# Reading a minibinder's interface with an SGNH esterase

The starting design was an 81-residue helical minibinder that laid its fourth helix against an SGNH hydrolase-type esterase domain-containing protein from Bacteroidota.

Target sequence: MLITCLGCNSWLITPNPEQSQNYIVVPDSIYPASDIVIPNHSEWTKGHYRERIKQFKNEPLRKGDIVLIGNSITEGGGAWDQRLKLPNVRNRGISGDITDGVIERLGEICYYKPSSVFILIGINDLFNPSLTAEYVGQNILKIARIIHEKSSHTKIYIQTLLPTSTKSMIPKIREVNDILKKNTTLKTYKLIDLHLLFANEKDLIKAEYTTDGLHLSENGYKRWCDCINKFIK

Starting binder: MSDDYDEQLDFLLEQVEGFKDYDESQAKKVIDAIKEVKEKSDGFSDEDLEILDEIEDRLSDWDIDNLNLVMYLVNELANKQ

The predicted pose of the binder on its target:
């Protein structure tokens, strides 16, 4: 009397589950909690932030990666690896994000320890009247400080806030950028003055680099890539 | 009268009040209110009219960054009193 064990046949097709893959346990705590609330996110950004974090979990960073972190301007660059012709450039932009939102998602950078991080964040903060340029500038410096302390070999590049076509934003953007320029003496980061490259004589974004006075055209992304390619190794 | 400016500004602020997310019908209400106020233009300076023009343009090309910038510009108008 034989009882046929169907599981025995599938054993030859599937490896031993306990040994089938080198399972690396990554703590969930390196990512923001799934119910995180960042003060001053819009309702849309709260949802998109969580969605992007899920995407990041599915494509984790690796040591040696080059990470671009920021808001919609970084996210909208899309495949940065294709733009820069380097296989290890990772898009960590989140549309609508603010400096406090970036602070809460530094855990993956601190854990995976990329070779370099390029930071462009703060314009969305400045749209909020309760957030001063001083607060925003200090938060950007805090981002660099956290990465420097937790991943001492990661090269940190702070990029100055881009100009826009909105005239009343000029003094706010300049105030943040002045904080970033004055604090290069701390040696926790290197400064890349993107603002200088994108601004016209009236301190507004050059028309060829933007589609709407805030977001970049393809020429704007090309100009940005030409600039940062000099710093990528 | 200069109280006409305050009434038109209050009308606009009421139309933008409650924006939490993108809402096409709400955006159309604000665009229509801006057009009405620009036609009167008794209380708005040329600088204020430029701000109103930018609000209208950004509401017609929706994304989250444009909404946030519209709310910034509305606050700039309200604080010019």
């Amino acid at each position: 009397m034989l009882i046929t064990c169907l599981g025995c046949n599938s054993w030859l097709i599937t490896p031993n589950p306990e040994q089938s893959q080198n399972y690396i346990v990554v703590p969930d705590s390196i990512y923001p909690a799934s119910d995180i609330v960042i003060p001053n996110h819009s309702e849309w950004t709260k949802g998109h932030y969580r969605e992007r974090i899920k995407q990041f979990k599915n494509e984790p960073l690796r040591k040696g990666d080059i990470v671009l972190i920021g808001n919609s301007i970084t996210e909208g660059g899309g495949a940065w690896d294709q733009r820069l012709k380097l296989p290890n450039v990772r898009n960590r932009g989140i549309s609508g994000d603010i400096t406090d939102g970036v602070i809460e998602r530094l855990g993956e950078i601190c854990y995976y320890k990329p070779s370099s991080v390029f930071i462009l964040i703060g314009i969305n903060d400045l749209f909020n009247p309760s957030l001063t340029a001083e607060y925003v500038g200090q938060n950007i410096l805090k981002i660099a400080r956290i990465i420097h302390e937790k991943s001492s070999h990661t090269k940190i590049y702070i990029q100055t806030l881009l100009p826009t076509s909105t005239k009343s934003m000029i003094p706010k953007i300049r105030e943040v950028n002045d904080i970033l320029k004055k604090n290069t003496t701390l040696k926790t980061y290197k400064l890349i003055d993107l603002h200088l490259l994108f601004a016209n004589e009236k301190d507004l974004i050059k028309a060829e680099y933007t589609t709407d006075g805030l977001h970049l055209s393809e020429n704007g992304y090309k100009r940005w890539c030409d600039c940062i390619n000099k710093f990528i190794k | 009268m200069s109280d006409d400016y305050d009434e038109q500004l209050d009308f606009l602020l009421e139309q933008v009040e409650g924006f939490k997310d993108y809402d096409e019908s709400q955006a159309k209400k604000v665009i229509d209110a801006i057009k009405e106020v620009k036609e009167k233009s008794d209380g708005f300076s040329d600088e204020d009219l430029e701000i109103l023009d930018e609000i209208e343009d950004r509401l017609s090309d929706w994304d989250i960054d444009n909404l946030n910038l519209v709310m910034y510009l509305v606050n700039e108008l309200a604080n010019k009193q």

Along that helix, binder I64 rested on target W44, D65 hydrogen-bonded to target S72 and H215, and N68, L69 and Y72 gathered around target F127. From the third helix, binder E54 and R58 reached target T166 and D212. Every structure and outcome here was computed, and none was checked by experiment. Each variant was built on the best design so far, which we'll call the template.

## 1. D65T and Y72L

Binder D65 had bonded to target S72 and H215, while Y72 lay against target F127, M169 and K172. Predicted binding with these substitutions worsened sharply. No reliable pose emerged. Threonine may have lacked aspartate's charge and reach, but either change could have been responsible.

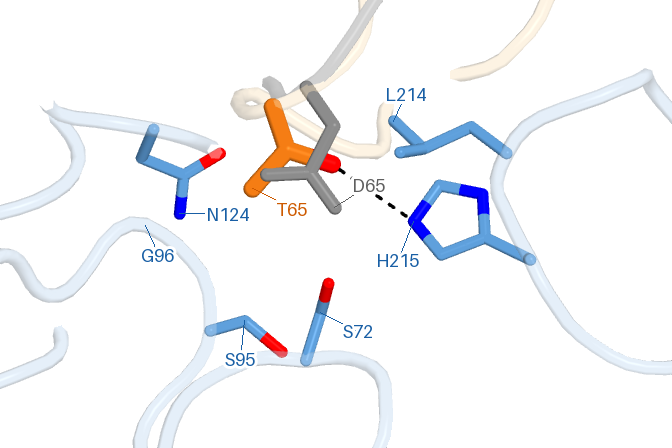
D65T near target S72, G96 and H215, with the old side chain gray, the new one orange and target residues blue. Each close-up shows one of several predicted models, with close polar atoms joined by dashes; only those that persist from model to model count as bonds in the text.

## 2. R58Q and L69Q

Binder R58 had bonded to the backbone of target D212, and L69 leaned on target F127. With both glutamines installed, the design was predicted to be a far inferior binder. It could not be placed with confidence, perhaps because glutamine was too short at one site and too polar at the other.

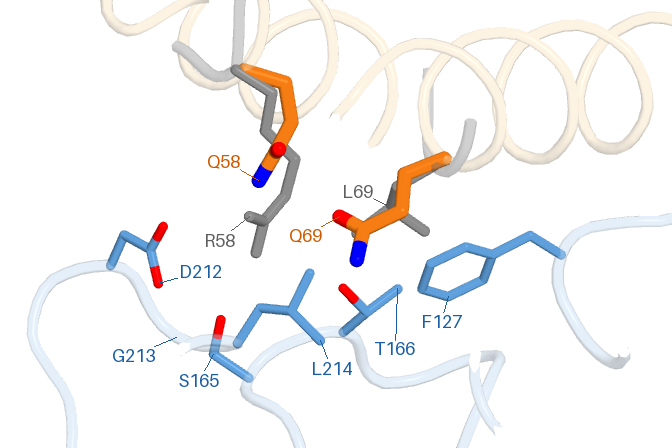
L69Q and R58Q near target F127 and D212, overlaid on the earlier pose.

## 3. K28Q and D61V

Binder K28, in the second helix, had no lasting target contact; loop residue D61 sat near target D212. Once these substitutions were made, the binder was expected to grip more tightly, and it became the template.

Neither new residue touched the target steadily, but binder D65 gained a hydrogen bond to the backbone of target G96, and N66 gained one to target D212. Removing repulsion between two carboxylates probably helped, although D61V was never tested alone.

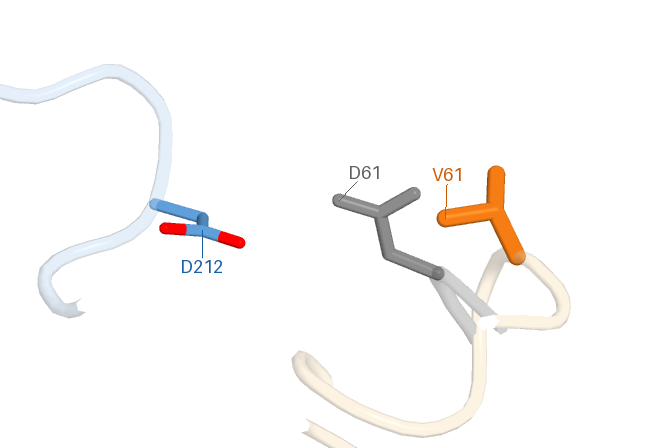
D61V beside target D212.

## 4. E50R and L69R

In the new template, binder E50 formed a salt bridge with target K167, and L69 still met target F127. The pair was computed to be strongly unfavorable for binding. No dependable pose remained. Plausibly, one arginine repelled the lysine while the other put charge into a hydrophobic contact.

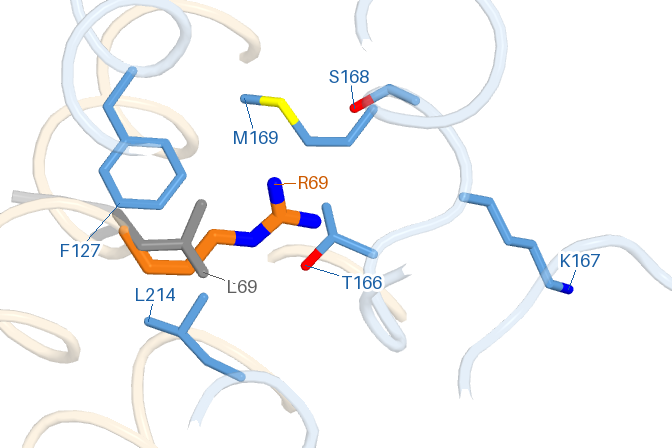
L69R near target F127 and M169, superposed on the earlier pose.

## 5. E54Q and I64N

Binder E54 had hydrogen-bonded to target T166, and I64 nestled against target S42 and W44. Consider this pair, which greatly worsened modelled binding. The binder's position became uncertain. Small, polar asparagine was probably a poor partner for the tryptophan ring, though glutamate's lost charge may also have mattered.

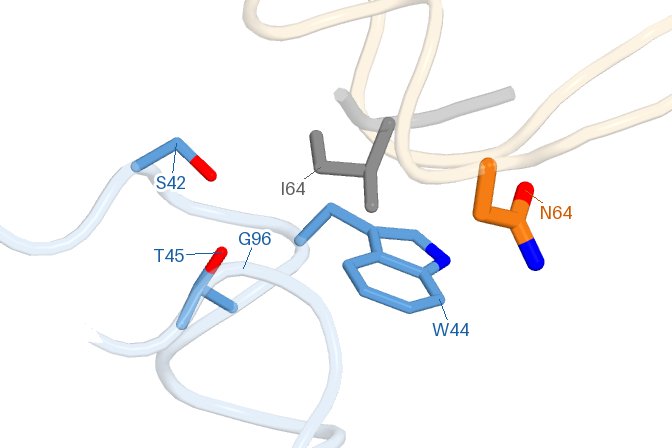
I64N beside target S42 and W44.

## 6. I64L and Y72L

Binder I64 had touched target S42 and W44, and Y72 covered target F127, M169 and K172. Binding with the two leucines fell steeply in the prediction, leaving no trustworthy pose. Both positions stayed hydrophobic, so shape or reach seemed to matter at one or both.

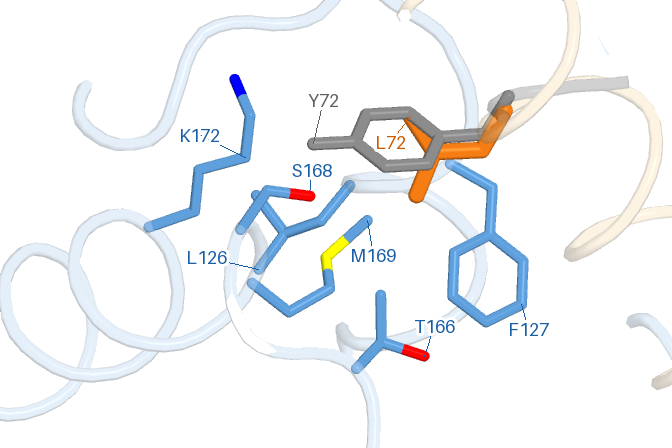
Y72L near target F127, M169 and K172, laid onto the earlier pose.

## 7. R58H and L73Q

Binder R58 had bonded to target S165 and the D212 backbone, while L73 only grazed target T166. With these substitutions, the binder was predicted to be much poorer. Its placement was unresolved. Histidine, shorter and mostly neutral, probably could not reproduce arginine's bonds.

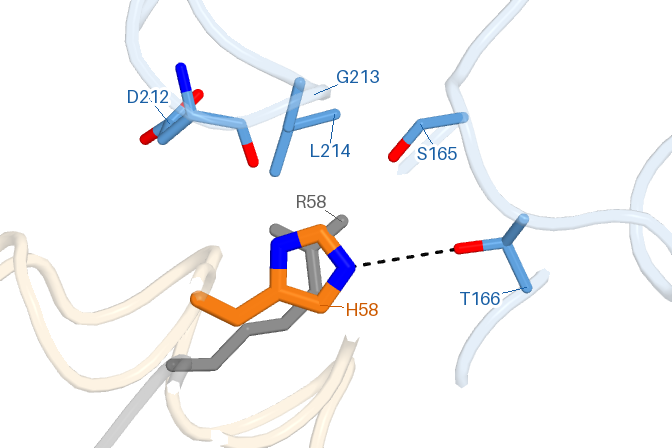
R58H near target S165, T166 and D212.

## 8. E54V and E76N

The binder's two glutamates had hydrogen-bonded to target T166 and S168, respectively. Once they were replaced, the expected grip was far looser than the template's, and no convincing complex formed. Valine's side chain offered no hydrogen bond, and asparagine may have fallen short of the serine.

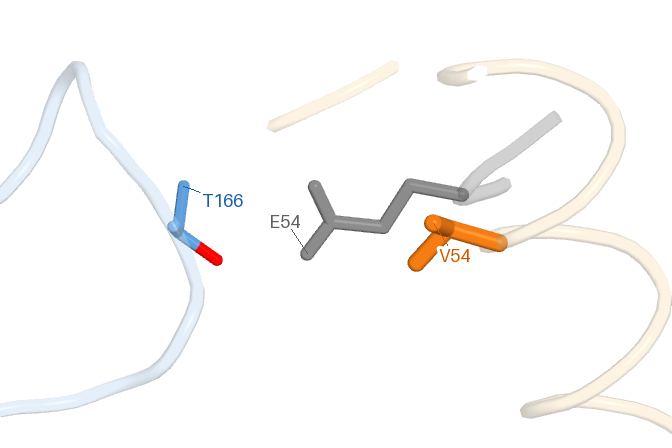
E54V beside target T166.

## 9. D65N and N66Q

Binder D65 had bonded to target S72, H215 and the G96 backbone, and N66 to target D212. The substitutions were highly unfavorable for predicted binding. The pose was lost to uncertainty. Asparagine nearly matched aspartate in shape, suggesting that charge mattered, though the lengthened neighbor could also have interfered.

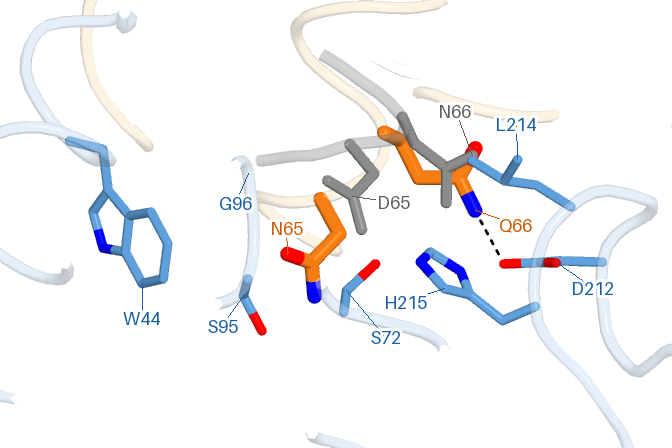
D65N and N66Q near target S72, D212 and H215.

## 10. D65N and L69S

Binder D65 had held that same polar cluster, and L69 adjoined target F127. Take this combination, which left computed binding much worse. Again there was no credible pose. Neutralizing the aspartate and shrinking the leucine may have weakened polar and hydrophobic anchors together.

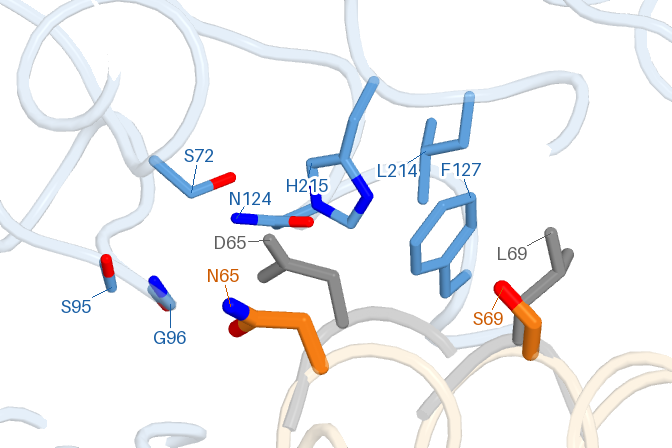
D65N and L69S near target S72, H215 and F127, overlaid on the earlier pose.

## 11. E50K and L73F

Binder E50 had paired with target K167, and L73 brushed target T166. Predicted binding with these changes deteriorated badly, with no settled arrangement. As with E50R, a positive charge facing lysine was a likely cause, although phenylalanine's bulk could have contributed.

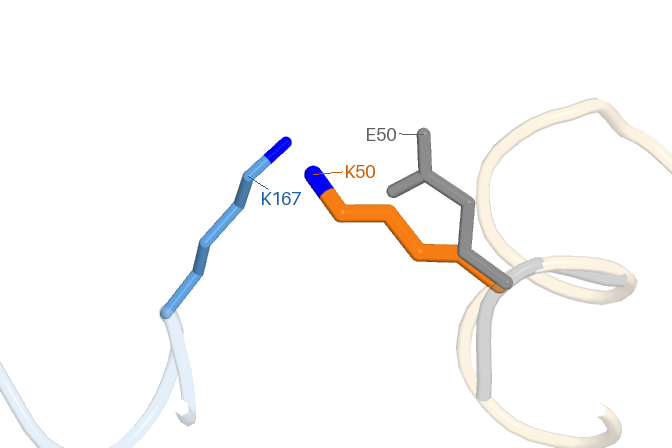
E50K beside target K167, superposed on the earlier pose.

## 12. Y22G and Y72M

Binder Y22, in a loop, had no persistent target contact. Binder Y72 touched target F127, M169 and K172 and hydrogen-bonded to S168. With both tyrosines replaced, the design was predicted to be a far superior binder, and it became the template.

M72 kept the contacts with target F127 and M169. Elsewhere, binder E76 gained a salt bridge with target K172, and binder W62 settled against target W44. Flexible, unbranched methionine may have fitted where leucine could not, while freeing the lysine to pair. The glycine's share was not isolated.

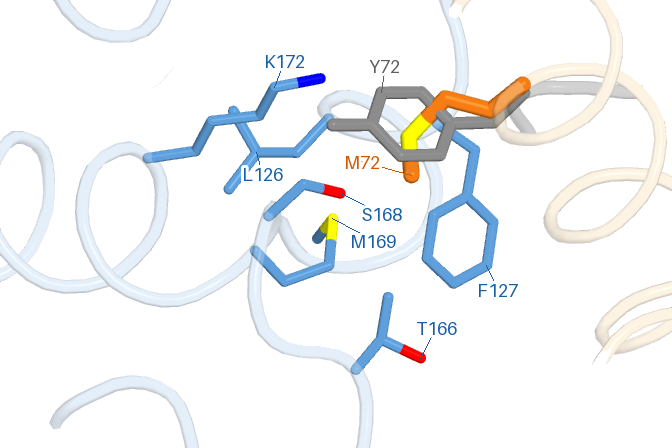
Y72M among target F127, M169 and K172.

## 13. E50Y and R58N

Binder E50 had paired with target K167, while R58 now bonded to target S165, T166 and the D212 backbone. Once these were changed, the modelled grip was much looser.

Y50 lay against the lysine without a salt bridge, and N58 scarcely reached target D212. Packing of binder E54 on target T166 and binder W62 on target W44 also disappeared. The third helix had apparently depended on its long, charged side chains.

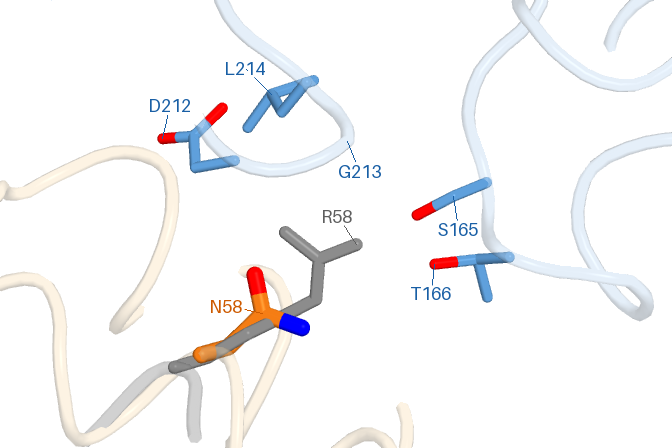
R58N near target S165, T166 and D212.

## 14. I64H and M72Y

Binder I64 had rested on target S42 and W44, and M72 on target F127 and M169. These substitutions were predicted to be very unfavorable for binding.

H64 hydrogen-bonded to target W44 but left S42, and Y72 regained target S168 and K172. Meanwhile, binder R58, W62 and D65 lost contacts with target T166, W44 and N124, respectively. The new bonds seemingly did not repay those losses.

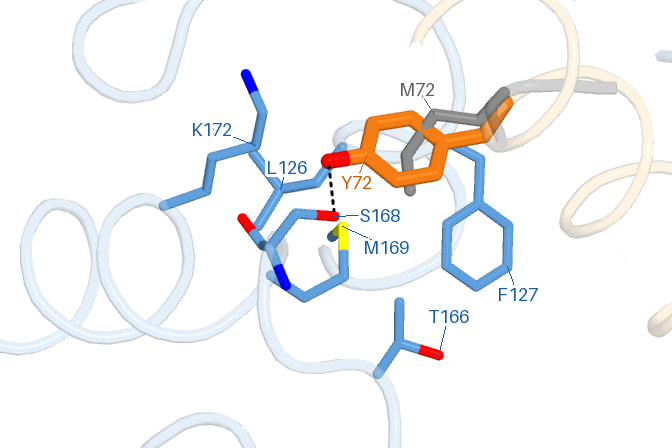
M72Y near target F127, S168, M169 and K172.

## 15. L49K and I64H

Binder L49, in the third helix, had no stable target contact, and I64 met target S42 and W44. Consider this pairing, which greatly weakened predicted binding.

K49 found no steady partner. H64 again bonded to target W44, and again binder W62 and D65 lost target W44 and N124. That repetition suggested that histidine was unsettling its neighbors.

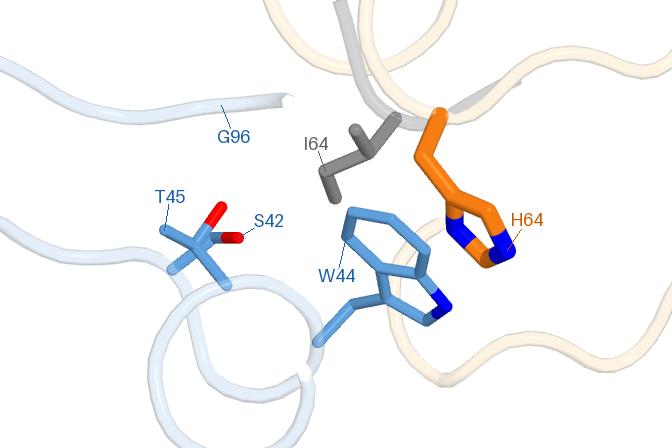
I64H beside target S42 and W44.

## 16. D21Q and M72Y

Binder D21, in the first helix, had touched target E43, and M72 lay on target F127 and M169. Computed binding with this pair worsened.

Q21 made no lasting contact. Y72 added packing against target K172, whose salt bridge with binder E76 vanished, so tyrosine may have competed for the lysine here.

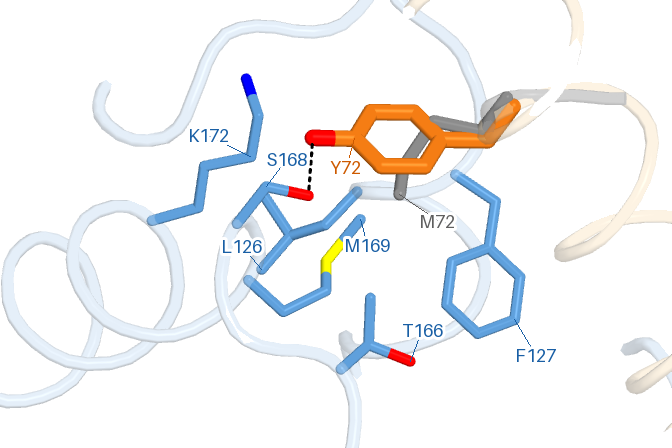
M72Y beside target F127, M169 and K172.

## 17. D21Q and L49K

Binder D21 had leaned on target E43, while L49 had no regular partner on the target. With these substitutions installed, the binder was predicted to be far inferior.

Q21 now touched and hydrogen-bonded to target W44, K49 stayed unengaged, and binder D63 came near the like-charged target D212. Repulsion may have contributed, but the contacts did not readily explain so large a drop.

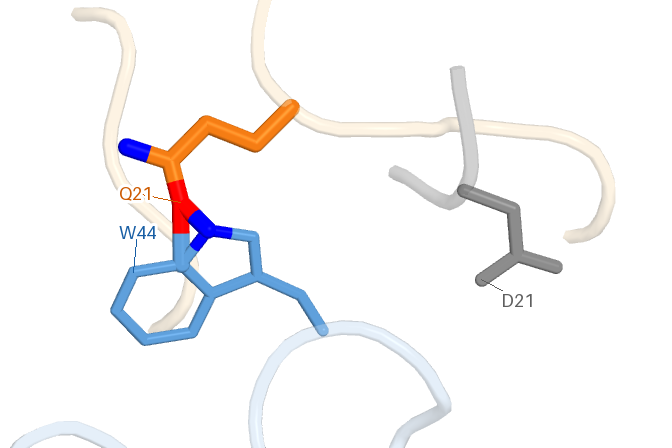
D21Q near target W44, with the old binder laid onto the new pose.

## 18. D21Q and I64H

Binder D21 and I64 had contacted neighboring target residues, E43 for the former, S42 and W44 for the latter. Once both were substituted, the binder was expected to hold far more loosely than the template.

Q21 had no steady contact, and H64 bonded to target W44. As in every I64H variant, binder W62 lost target W44 and binder D65 lost target N124, which pointed toward the histidine.

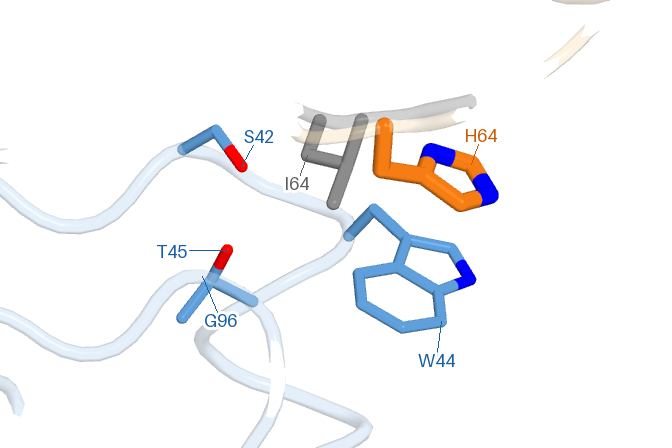
I64H near target S42, W44 and T45.

## What the predictions favored

The best design overall was variant 12, which carried K28Q, D61V, Y22G and Y72M and was predicted to bind far better than the start.

Final binder: MSDDYDEQLDFLLEQVEGFKDGDESQAQKVIDAIKEVKEKSDGFSDEDLEILDEIEDRLSVWDIDNLNLVMMLVNELANKQ

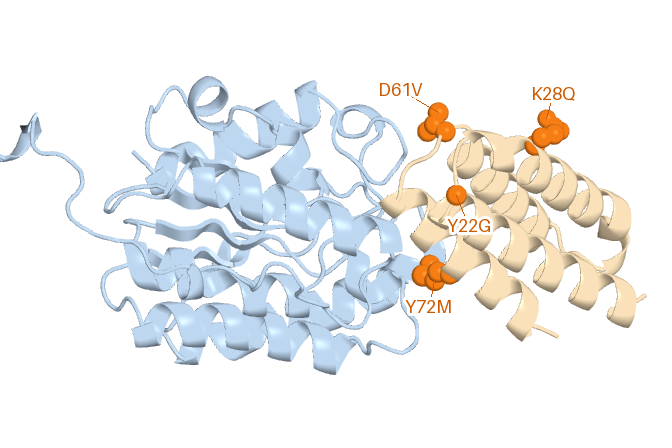
The final complex, with the target pale blue, the binder pale orange and side chains that differ from the start as orange spheres.

Because substitutions came in pairs, the lessons for single positions remained inferences. On the binder's fourth helix, the predictions favored aspartate at 65, bonding to target S72, N124, H215 and the G96 backbone. Around it they favored well-fitted hydrophobic side chains: binder I64 and the loop's W62 against target W44, L69 against target F127, and M72 against target F127 and M169.

Long, charged side chains completed the interface. Binder E50 and E76 paired with target K167 and K172, E54 bonded to target T166, and R58 spanned target S165, T166 and the D212 backbone.

The predictions argued against positive charge facing target K167, an acid at binder 61 near target D212, shorter residues at binder 58, polar ones at 64 or 69, and a neutral one at 65. They favored a binder that matched this target's charges and covered its aromatic rings with nonpolar side chains of suitable shape.